The target was the bacterial glycine cleavage system H protein.

Target sequence: MKPEDLLYRESHEWAAIEEEGGSKIATIGISAFAVEQLTDITYLALPQIGKQVAAGEEIGELESVKAIASIYSPVTGEVIAVNETLPEKLELLNDDAYNDGWVAKIRVTDDSSLSGLLDYAAYTKQCQEG

Starting minibinder sequence: SEEERERELEELIDLFENVIERIARATREFEELEERTGEAEREWREKVGRYLNVMRKALEEFEEGELSGEQREIVEILKEILRLLEELMQ

Folding the sequences together gives this model.
Amino acid sequence: MKPEDLLYRESHEWAAIEEEGGSKIATIGISAFAVEQLTDITYLALPQIGKQVAAGEEIGELESVKAIASIYSPVTGEVIAVNETLPEKLELLNDDAYNDGWVAKIRVTDDSSLSGLLDYAAYTKQCQEG
Amino acid sequence: SEEERERELEELIDLFENVIERIARATREFEELEERTGEAEREWREKVGRYLNVMRKALEEFEEGELSGEQREIVEILKEILRLLEELMQ
């Protein structure tokens, strides 16, 4: 997936939206910018499959040698999949943030939650400003 | 530079505040469980242990650089805070 084609939350989660069977499915992960800021990621707490989440709700956690950061859901929906191998291959967050570094898939249950997300241009402007 | 060291110290203090808040939240969640099983206690202890390790490593990294007398006093306070939290987990 190309970062230019993704949606972003201000807290650095990315979302790729696809239509499947009349539903929108959001694949989510952590932007390369955020992963670089954390350095030396040591632990990932994955979201829970089956959990109903609201946009902005904490659904997971990243730990590094010098920081702990929450992972917030970019959309309102149900967690339907998680990348179960990612905690054992944390280098993928650095090496392939927008593909094999995916964290969870969420079936969107409230399409209006997508309206709060930034496109790539807005997100990168935020990152440059601080 | 002195400005950079002061910024790094502020970041360390902010980290301690953030992690202490996370420890408190995890502990409340554990205490509020309908059933505090042995597995739940192990998970709680592992989570808090990881959090304490983050604090300890950040503190150790900051100490590798030069410390003013004031900065050393603050570091000793942070060390005492960490020691007390580690005792909580015994």
């Amino acid at each position: 997936m190309k970062p230019e084609d993704l949606l972003y939350r201000e807290s650095h989660e990315w979302a790729a939206i696809e239509e499947e069977g009349g539903s929108k499915i959001a694949t989510i992960g952590i932007s390369a910018f955020a992963v670089e800021q954390l350095t030396d990621i040591t632990y990932l707490a994955l979201p829970q499959i089956g959990k109903q989440v609201a946009a902005g709700e904490e659904i997971g956690e990243l730990e590094s040698v010098k920081a702990i950061a929450s992972i917030y859901s970019p959309v309102t929906g149900e967690v339907i999949a998680v990348n179960e191998t990612l905690p054992e291959k944390l280098e993928l967050l650095n090496d392939d943030a927008y593909n094999d570094g995916w964290v969870a898939k969420i079936r969107v249950t409230d399409d209006s939650s997508l309206s709060g997300l930034l496109d790539y241009a807005a997100y990168t402007k935020q990152c440059q400003e601080g | 530079s002195e400005e950079e060291r002061e910024r790094e110290l502020e970041e360390l203090i902010d980290l301690f505040e953030n992690v202490i808040e996370r420890i408190a939240r995890a502990t409340r969640e554990f205490e509020e469980l309908e059933e505090r099983t042995g597995e739940a206690e192990r998970e709680w202890r592992e989570k808090v242990g990881r959090y304490l390790n983050v604090m300890r490593k950040a503190l150790e990294e900051f100490e590798e650089g030069e410390l003013s007398g004031e900065q050393r006093e603050i570091v000793e306070i942070l060390k005492e805070i960490l020691r007390l939290l580690e005792e909580l987990m015994q």

Structures and outcomes alike were computed rather than measured, with each mutation's effect read from how a predictive model scored the interface.

The first mutant, L15->W in helix 1 of the binder, was predicted to weaken binding greatly. L15 had rested against K66 in a target loop, whereas with tryptophan the binder could not be placed reliably on the target. The large, rigid indole probably needed more room than this spot offered.

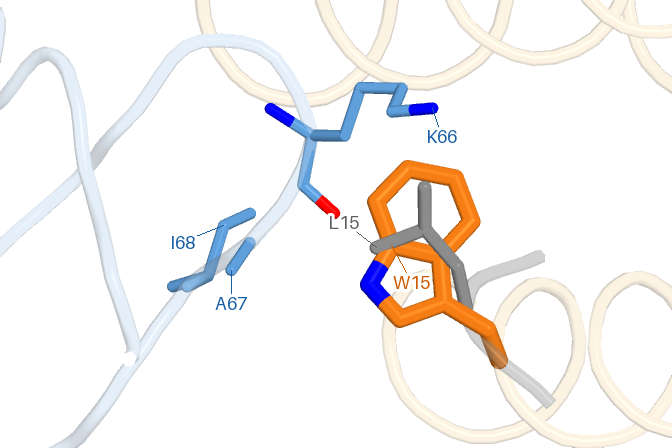
L15->W near target K66, A67 and I68, with the old side chain in gray, the new one in orange and target residues in blue. In every panel, a dashed line is a polar contact in that particular model; the description keeps to bonds found in a majority of the models.

With Y51->I in helix 2, computed binding went down sharply. The tyrosine had hydrogen-bonded to target E61 and lain against target E61, E63 and I68, and the mutant had no dependable docked structure. Isoleucine is shorter and wholly nonpolar, so it likely left the two glutamates without a suitable partner.

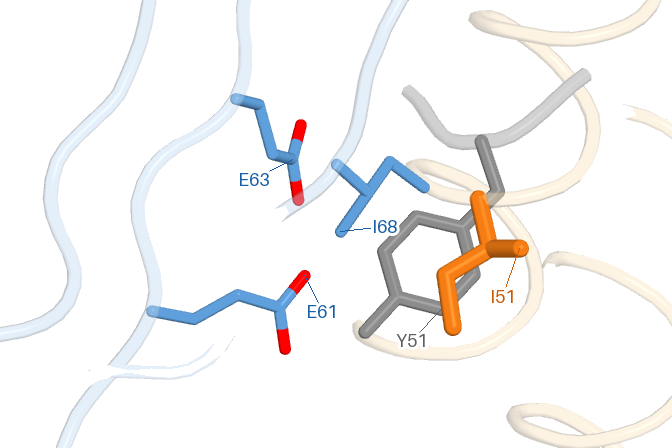
Y51->I beside target E61, E63 and I68.

Pairing N18->L in helix 1 with Y51->F gave a mutant that was far inferior by the score. Binder N18 had only grazed target I68, while Y51 had supplied the hydrogen bond to target E61. Phenylalanine keeps the ring but lacks the hydroxyl, so the uncertain placement of this mutant was consistent with a need for a polar group at 51. The leucine could also have contributed.

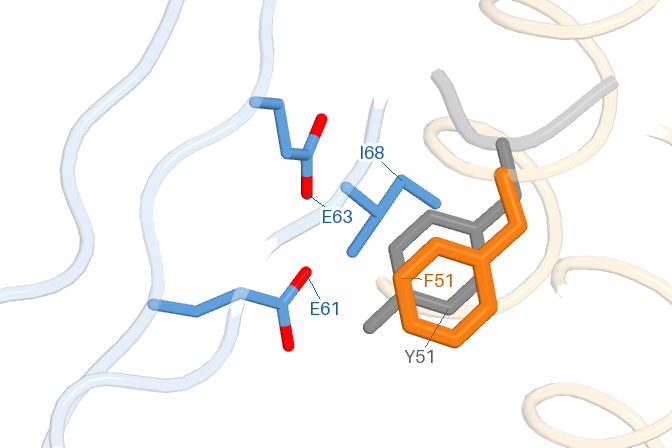
Y51->F beside target E61, E63 and I68.

R22->Q, in helix 1, was predicted to be severely damaging. The arginine had formed a salt bridge with target E61, hydrogen-bonded to target S70 and the backbone of I68, and packed against I68. No convincing complex emerged with glutamine, which can make hydrogen bonds but presumably lacked the reach and charge to hold this network together.

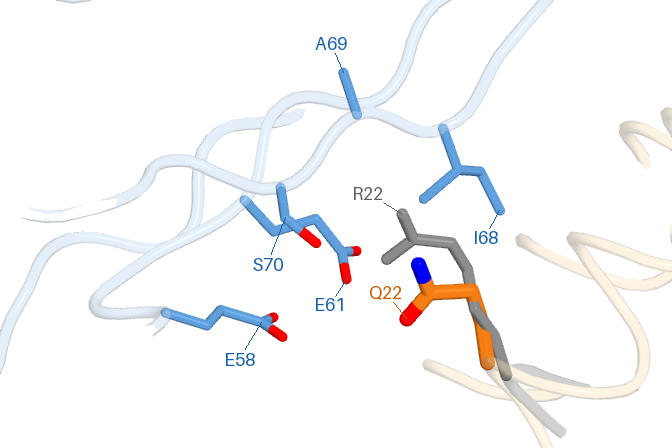
R22->Q with target E58, E61, I68, A69 and S70.

Computed binding fell steeply for the double mutant V19->A and R22->N. Binder V19 had sat against target I68 on helix 1, one turn from R22. Alanine offers less nonpolar surface, and asparagine is short and uncharged. Either change, or both, could explain why the binder no longer settled into a clear position.

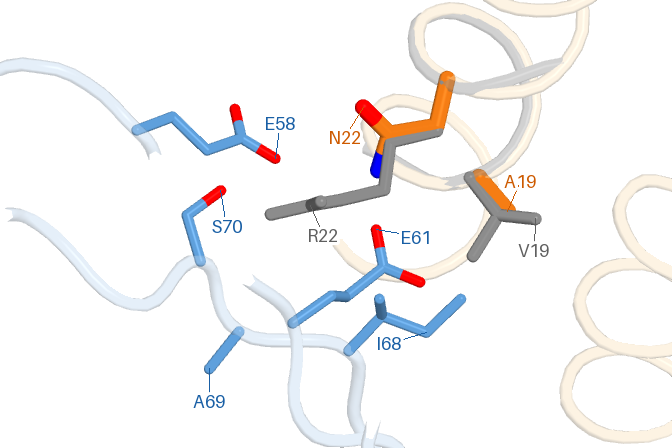
R22->N and V19->A, laid onto the earlier design's pose, with target E58, E61, I68, A69 and S70.

R25->L in helix 1 together with R50->E in helix 2 was predicted to weaken binding by a wide margin. R25 had formed a salt bridge with target E58, and R50 had formed one with target E63 while packing against it and Y43. The mutant, whose docking was unreliable, lost both positive charges and gained a negative one where E63 could repel it. The two effects could not be separated.

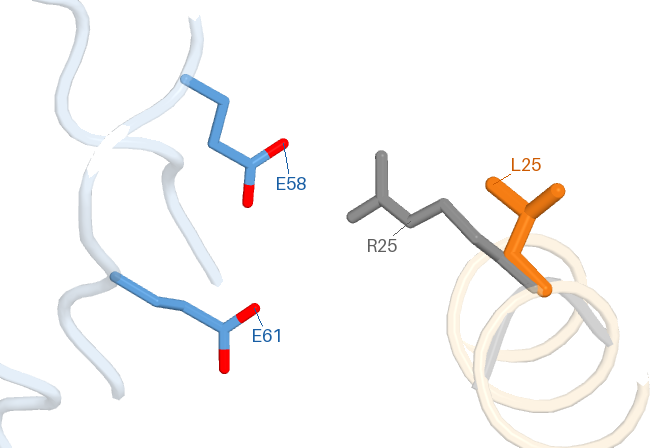
R25->L, laid onto the earlier design's pose, near target E58 and E61.

The mutant carrying V19->T and R50->A scored far below the incumbent, which was still the starting design. Threonine has roughly valine's shape but brings a hydroxyl to the position that had touched nonpolar target I68. Alanine has neither the length to reach target Y43 nor the charge to pair with E63. Both were plausible reasons for the lack of a well-defined complex.

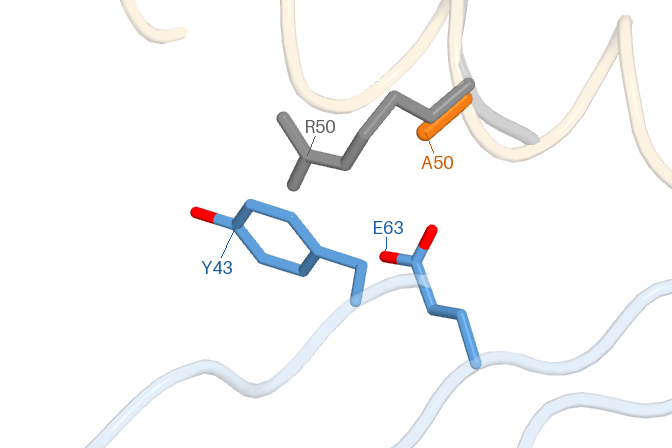
R50->A, laid onto the earlier design's pose, near target Y43 and E63.

R50->M on its own was predicted to be highly damaging. Methionine can imitate the long aliphatic stem of arginine, but it cannot replace the salt bridge to target E63, and the binder's position became uncertain. This suggested that nonpolar packing against target Y43 and E63 was not enough at this site.

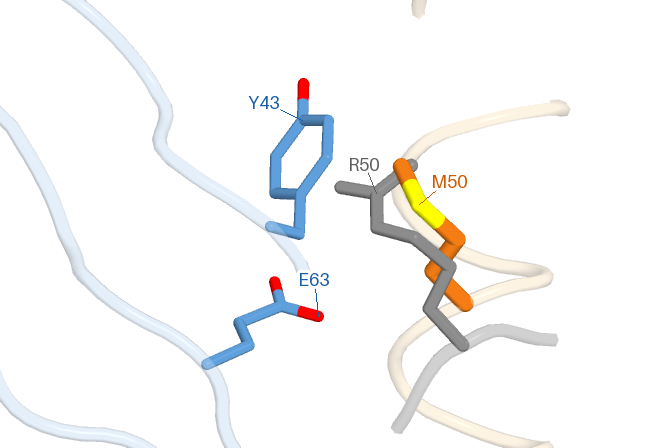
R50->M next to target Y43 and E63.

Y51->K and K57->V, both in helix 2, were together predicted to strengthen binding. Where tyrosine had made one hydrogen bond to target E61, lysine formed salt bridges with both E61 and E63 and still lay against I68. At binder position 57, lysine had scarcely met target V65, whereas valine packed against it. Each new residue suited its surroundings, a positive charge by two acids and a nonpolar group by another, so neither could be given sole credit. The gain also showed that position 51 did not need a ring, and it fitted the idea that isoleucine and phenylalanine had lacked a polar tip. This mutant became the incumbent.

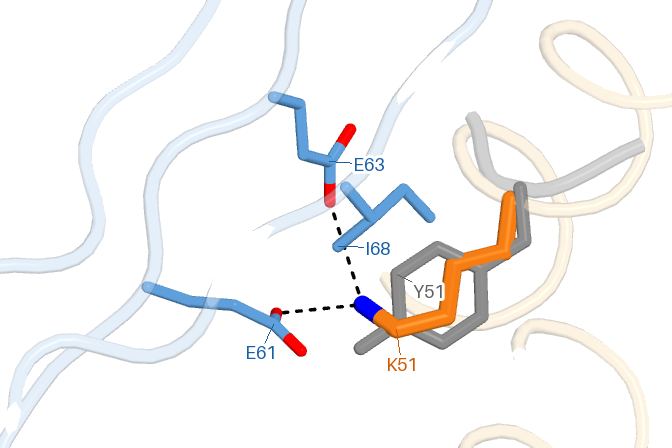
Y51->K beside target E61, E63 and I68.

Adding L15->N raised computed binding again. Leucine had simply packed against target K66, but asparagine hydrogen-bonded to that residue's backbone. Elsewhere, binder R25 gained a salt bridge with target E61, and binder A58 came into contact with target K66. A compact polar side chain apparently suited the loop backbone better than leucine or bulky tryptophan, and it may have let the helices settle a little differently. The mutation was carried forward.

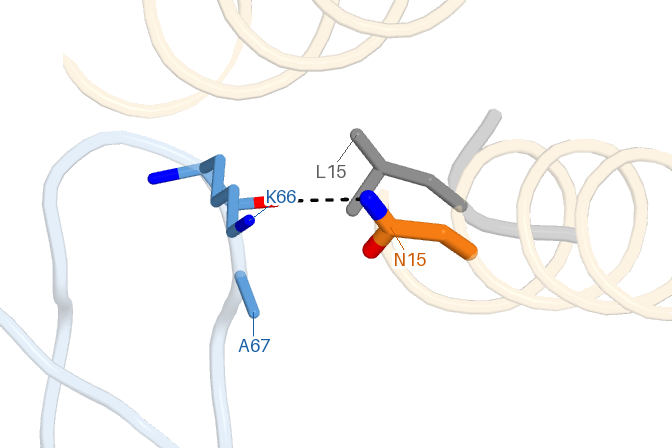
L15->N near target K66 and A67.

V19->I was superior to that incumbent by the score. Both side chains packed against target I68, so the contacts alone did not explain the gain. Isoleucine's extra carbon may have filled the space more snugly, which would agree with the poor results of the double mutants containing alanine or threonine here. The isoleucine joined N15, K51 and V57 in the new incumbent.

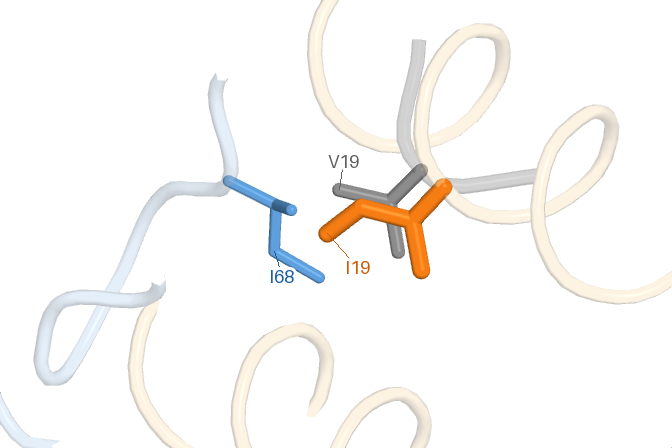
V19->I next to target I68.

E39->A in helix 2 and E66->N in a binder loop were predicted to be tolerated, with essentially no change in binding. Neither position touched the target consistently before or after mutation. Removing these two negative charges seemed to matter little away from the interface, and the incumbent was kept.

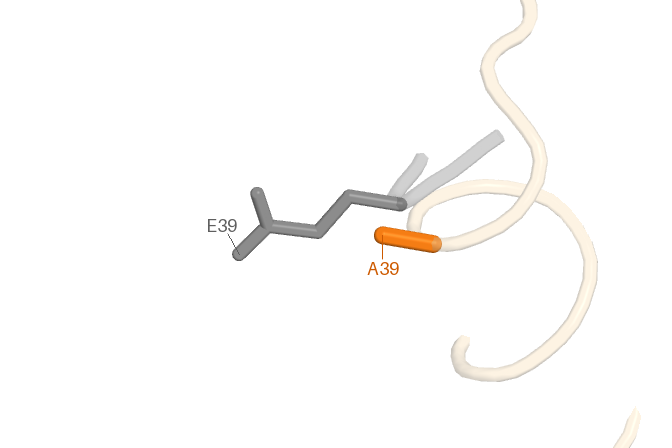
E39->A, with no target residue close enough to be drawn.

Computed binding dropped drastically when R22->N was made alone. In the incumbent, the arginine formed salt bridges with target E58 and E61, packed against I68 and A69, and hydrogen-bonded to S70. The asparagine mutant yielded no trustworthy complex. As with glutamine, a shorter, neutral amide seemed unable to do these jobs, even with the surrounding interface improved.

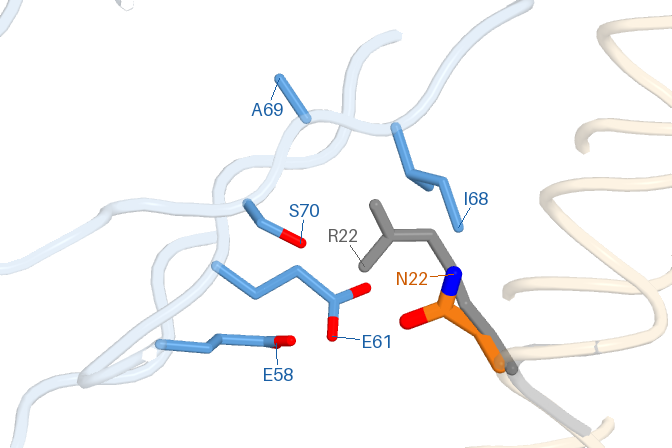
R22->N with target E58, E61, I68, A69 and S70.

K79->R with E87->R left predicted binding about where it was. Both sites lay on helix 3 and had no lasting contact with the target in either design. Extra positive charge evidently did little unless it was placed where it could reach the target's acids. These mutations were not carried forward.

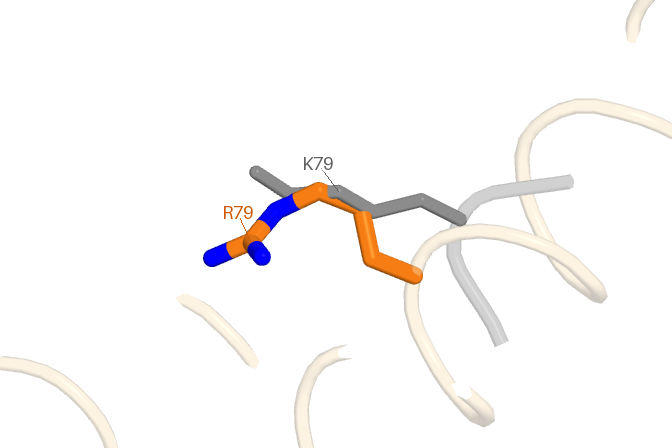
K79->R, with no target residue near enough to be shown.

R50->F was far inferior to the incumbent by the score. The arginine had kept its packing against target Y43 and its salt bridge with E63. A phenyl ring might in principle stack on a tyrosine, but no reliable binding arrangement was found. Like methionine, it offered nonpolar surface and nothing to pair with the glutamate.

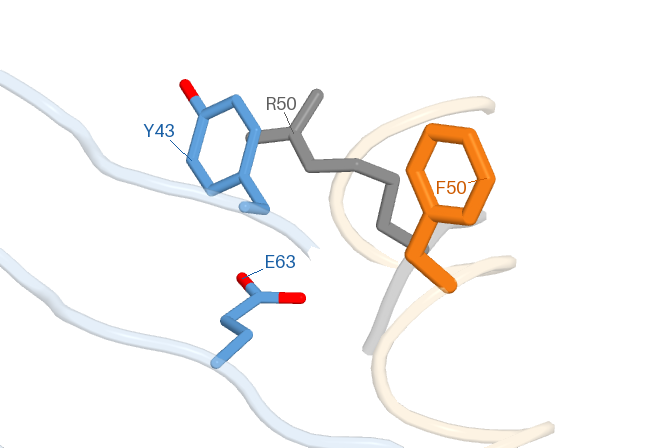
R50->F next to target Y43 and E63.

The combination of N15->S and R50->K was predicted to weaken binding substantially. N15 had hydrogen-bonded to the backbone of target K66, which the shorter serine might not reach. Lysine preserves the charge of R50 but lacks the flat guanidinium group, which may matter beside target Y43 and E63. The mutant's placement was uncertain, and with two changes at once it remained open whether lysine alone could serve at 50.

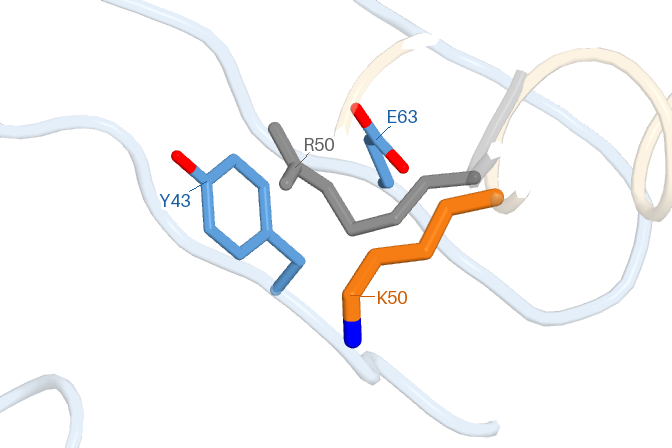
R50->K next to target Y43 and E63.

V54->Y in helix 2 brought a large fall in computed binding. The valine had nestled against target K66, A67 and I68, where the loop runs into a strand. With tyrosine there was no credible docked structure, probably because the ring was too large for that close fit.

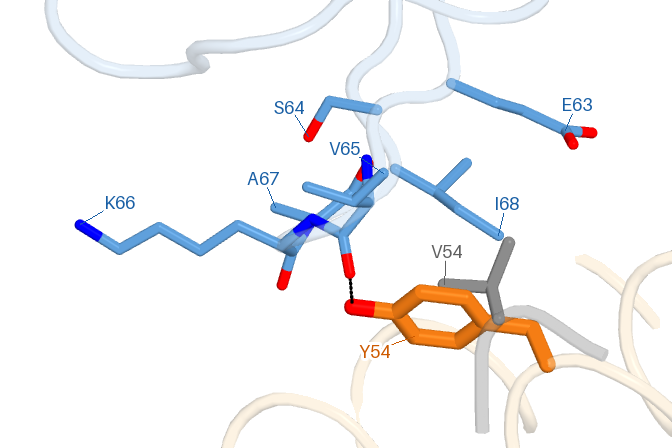
V54->Y with target E63, S64, V65, K66, A67 and I68.

The best design overall carried L15->N, V19->I, Y51->K and K57->V. It was predicted to bind far more strongly than the starting design, and its interface was modelled with confidence.

Final sequence: SEEERERELEELIDNFENIIERIARATREFEELEERTGEAEREWREKVGRKLNVMRVALEEFEEGELSGEQREIVEILKEILRLLEELMQ

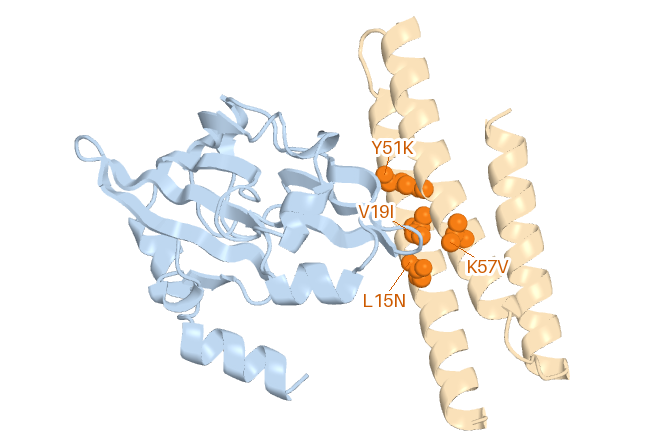
The whole final complex, with the target in pale blue, the binder in pale orange and the side chains that differ from the start as orange spheres.

For this target, the predictions favored long, positively charged side chains on helices 1 and 2 facing the glutamates. Binder R22 and R25 paired with target E58 and E61, K51 with E61 and E63, and R50 with E63 while lying against Y43. Arginine at 22 and 50 had the firmest support, since single replacements at either site were predicted to be very damaging. R25 was changed only in a double mutant, and K51 arrived together with V57.

Beside these charges, the predictions favored modest aliphatic residues: binder I19 on target I68, V54 on K66, A67 and I68, V57 on V65, and A58 on K66. Asparagines at 15 and 18 hydrogen-bonded to the backbone of target K66 and I68, respectively, and the binder's own E61 formed a salt bridge with target K66, although it and A58 were never varied. The changes to avoid, by the same predictions, were bulky aromatics at 15 or 54, neutral replacements at 22 or 50, and purely nonpolar residues at 51. Altering charges away from the interface brought no computed benefit.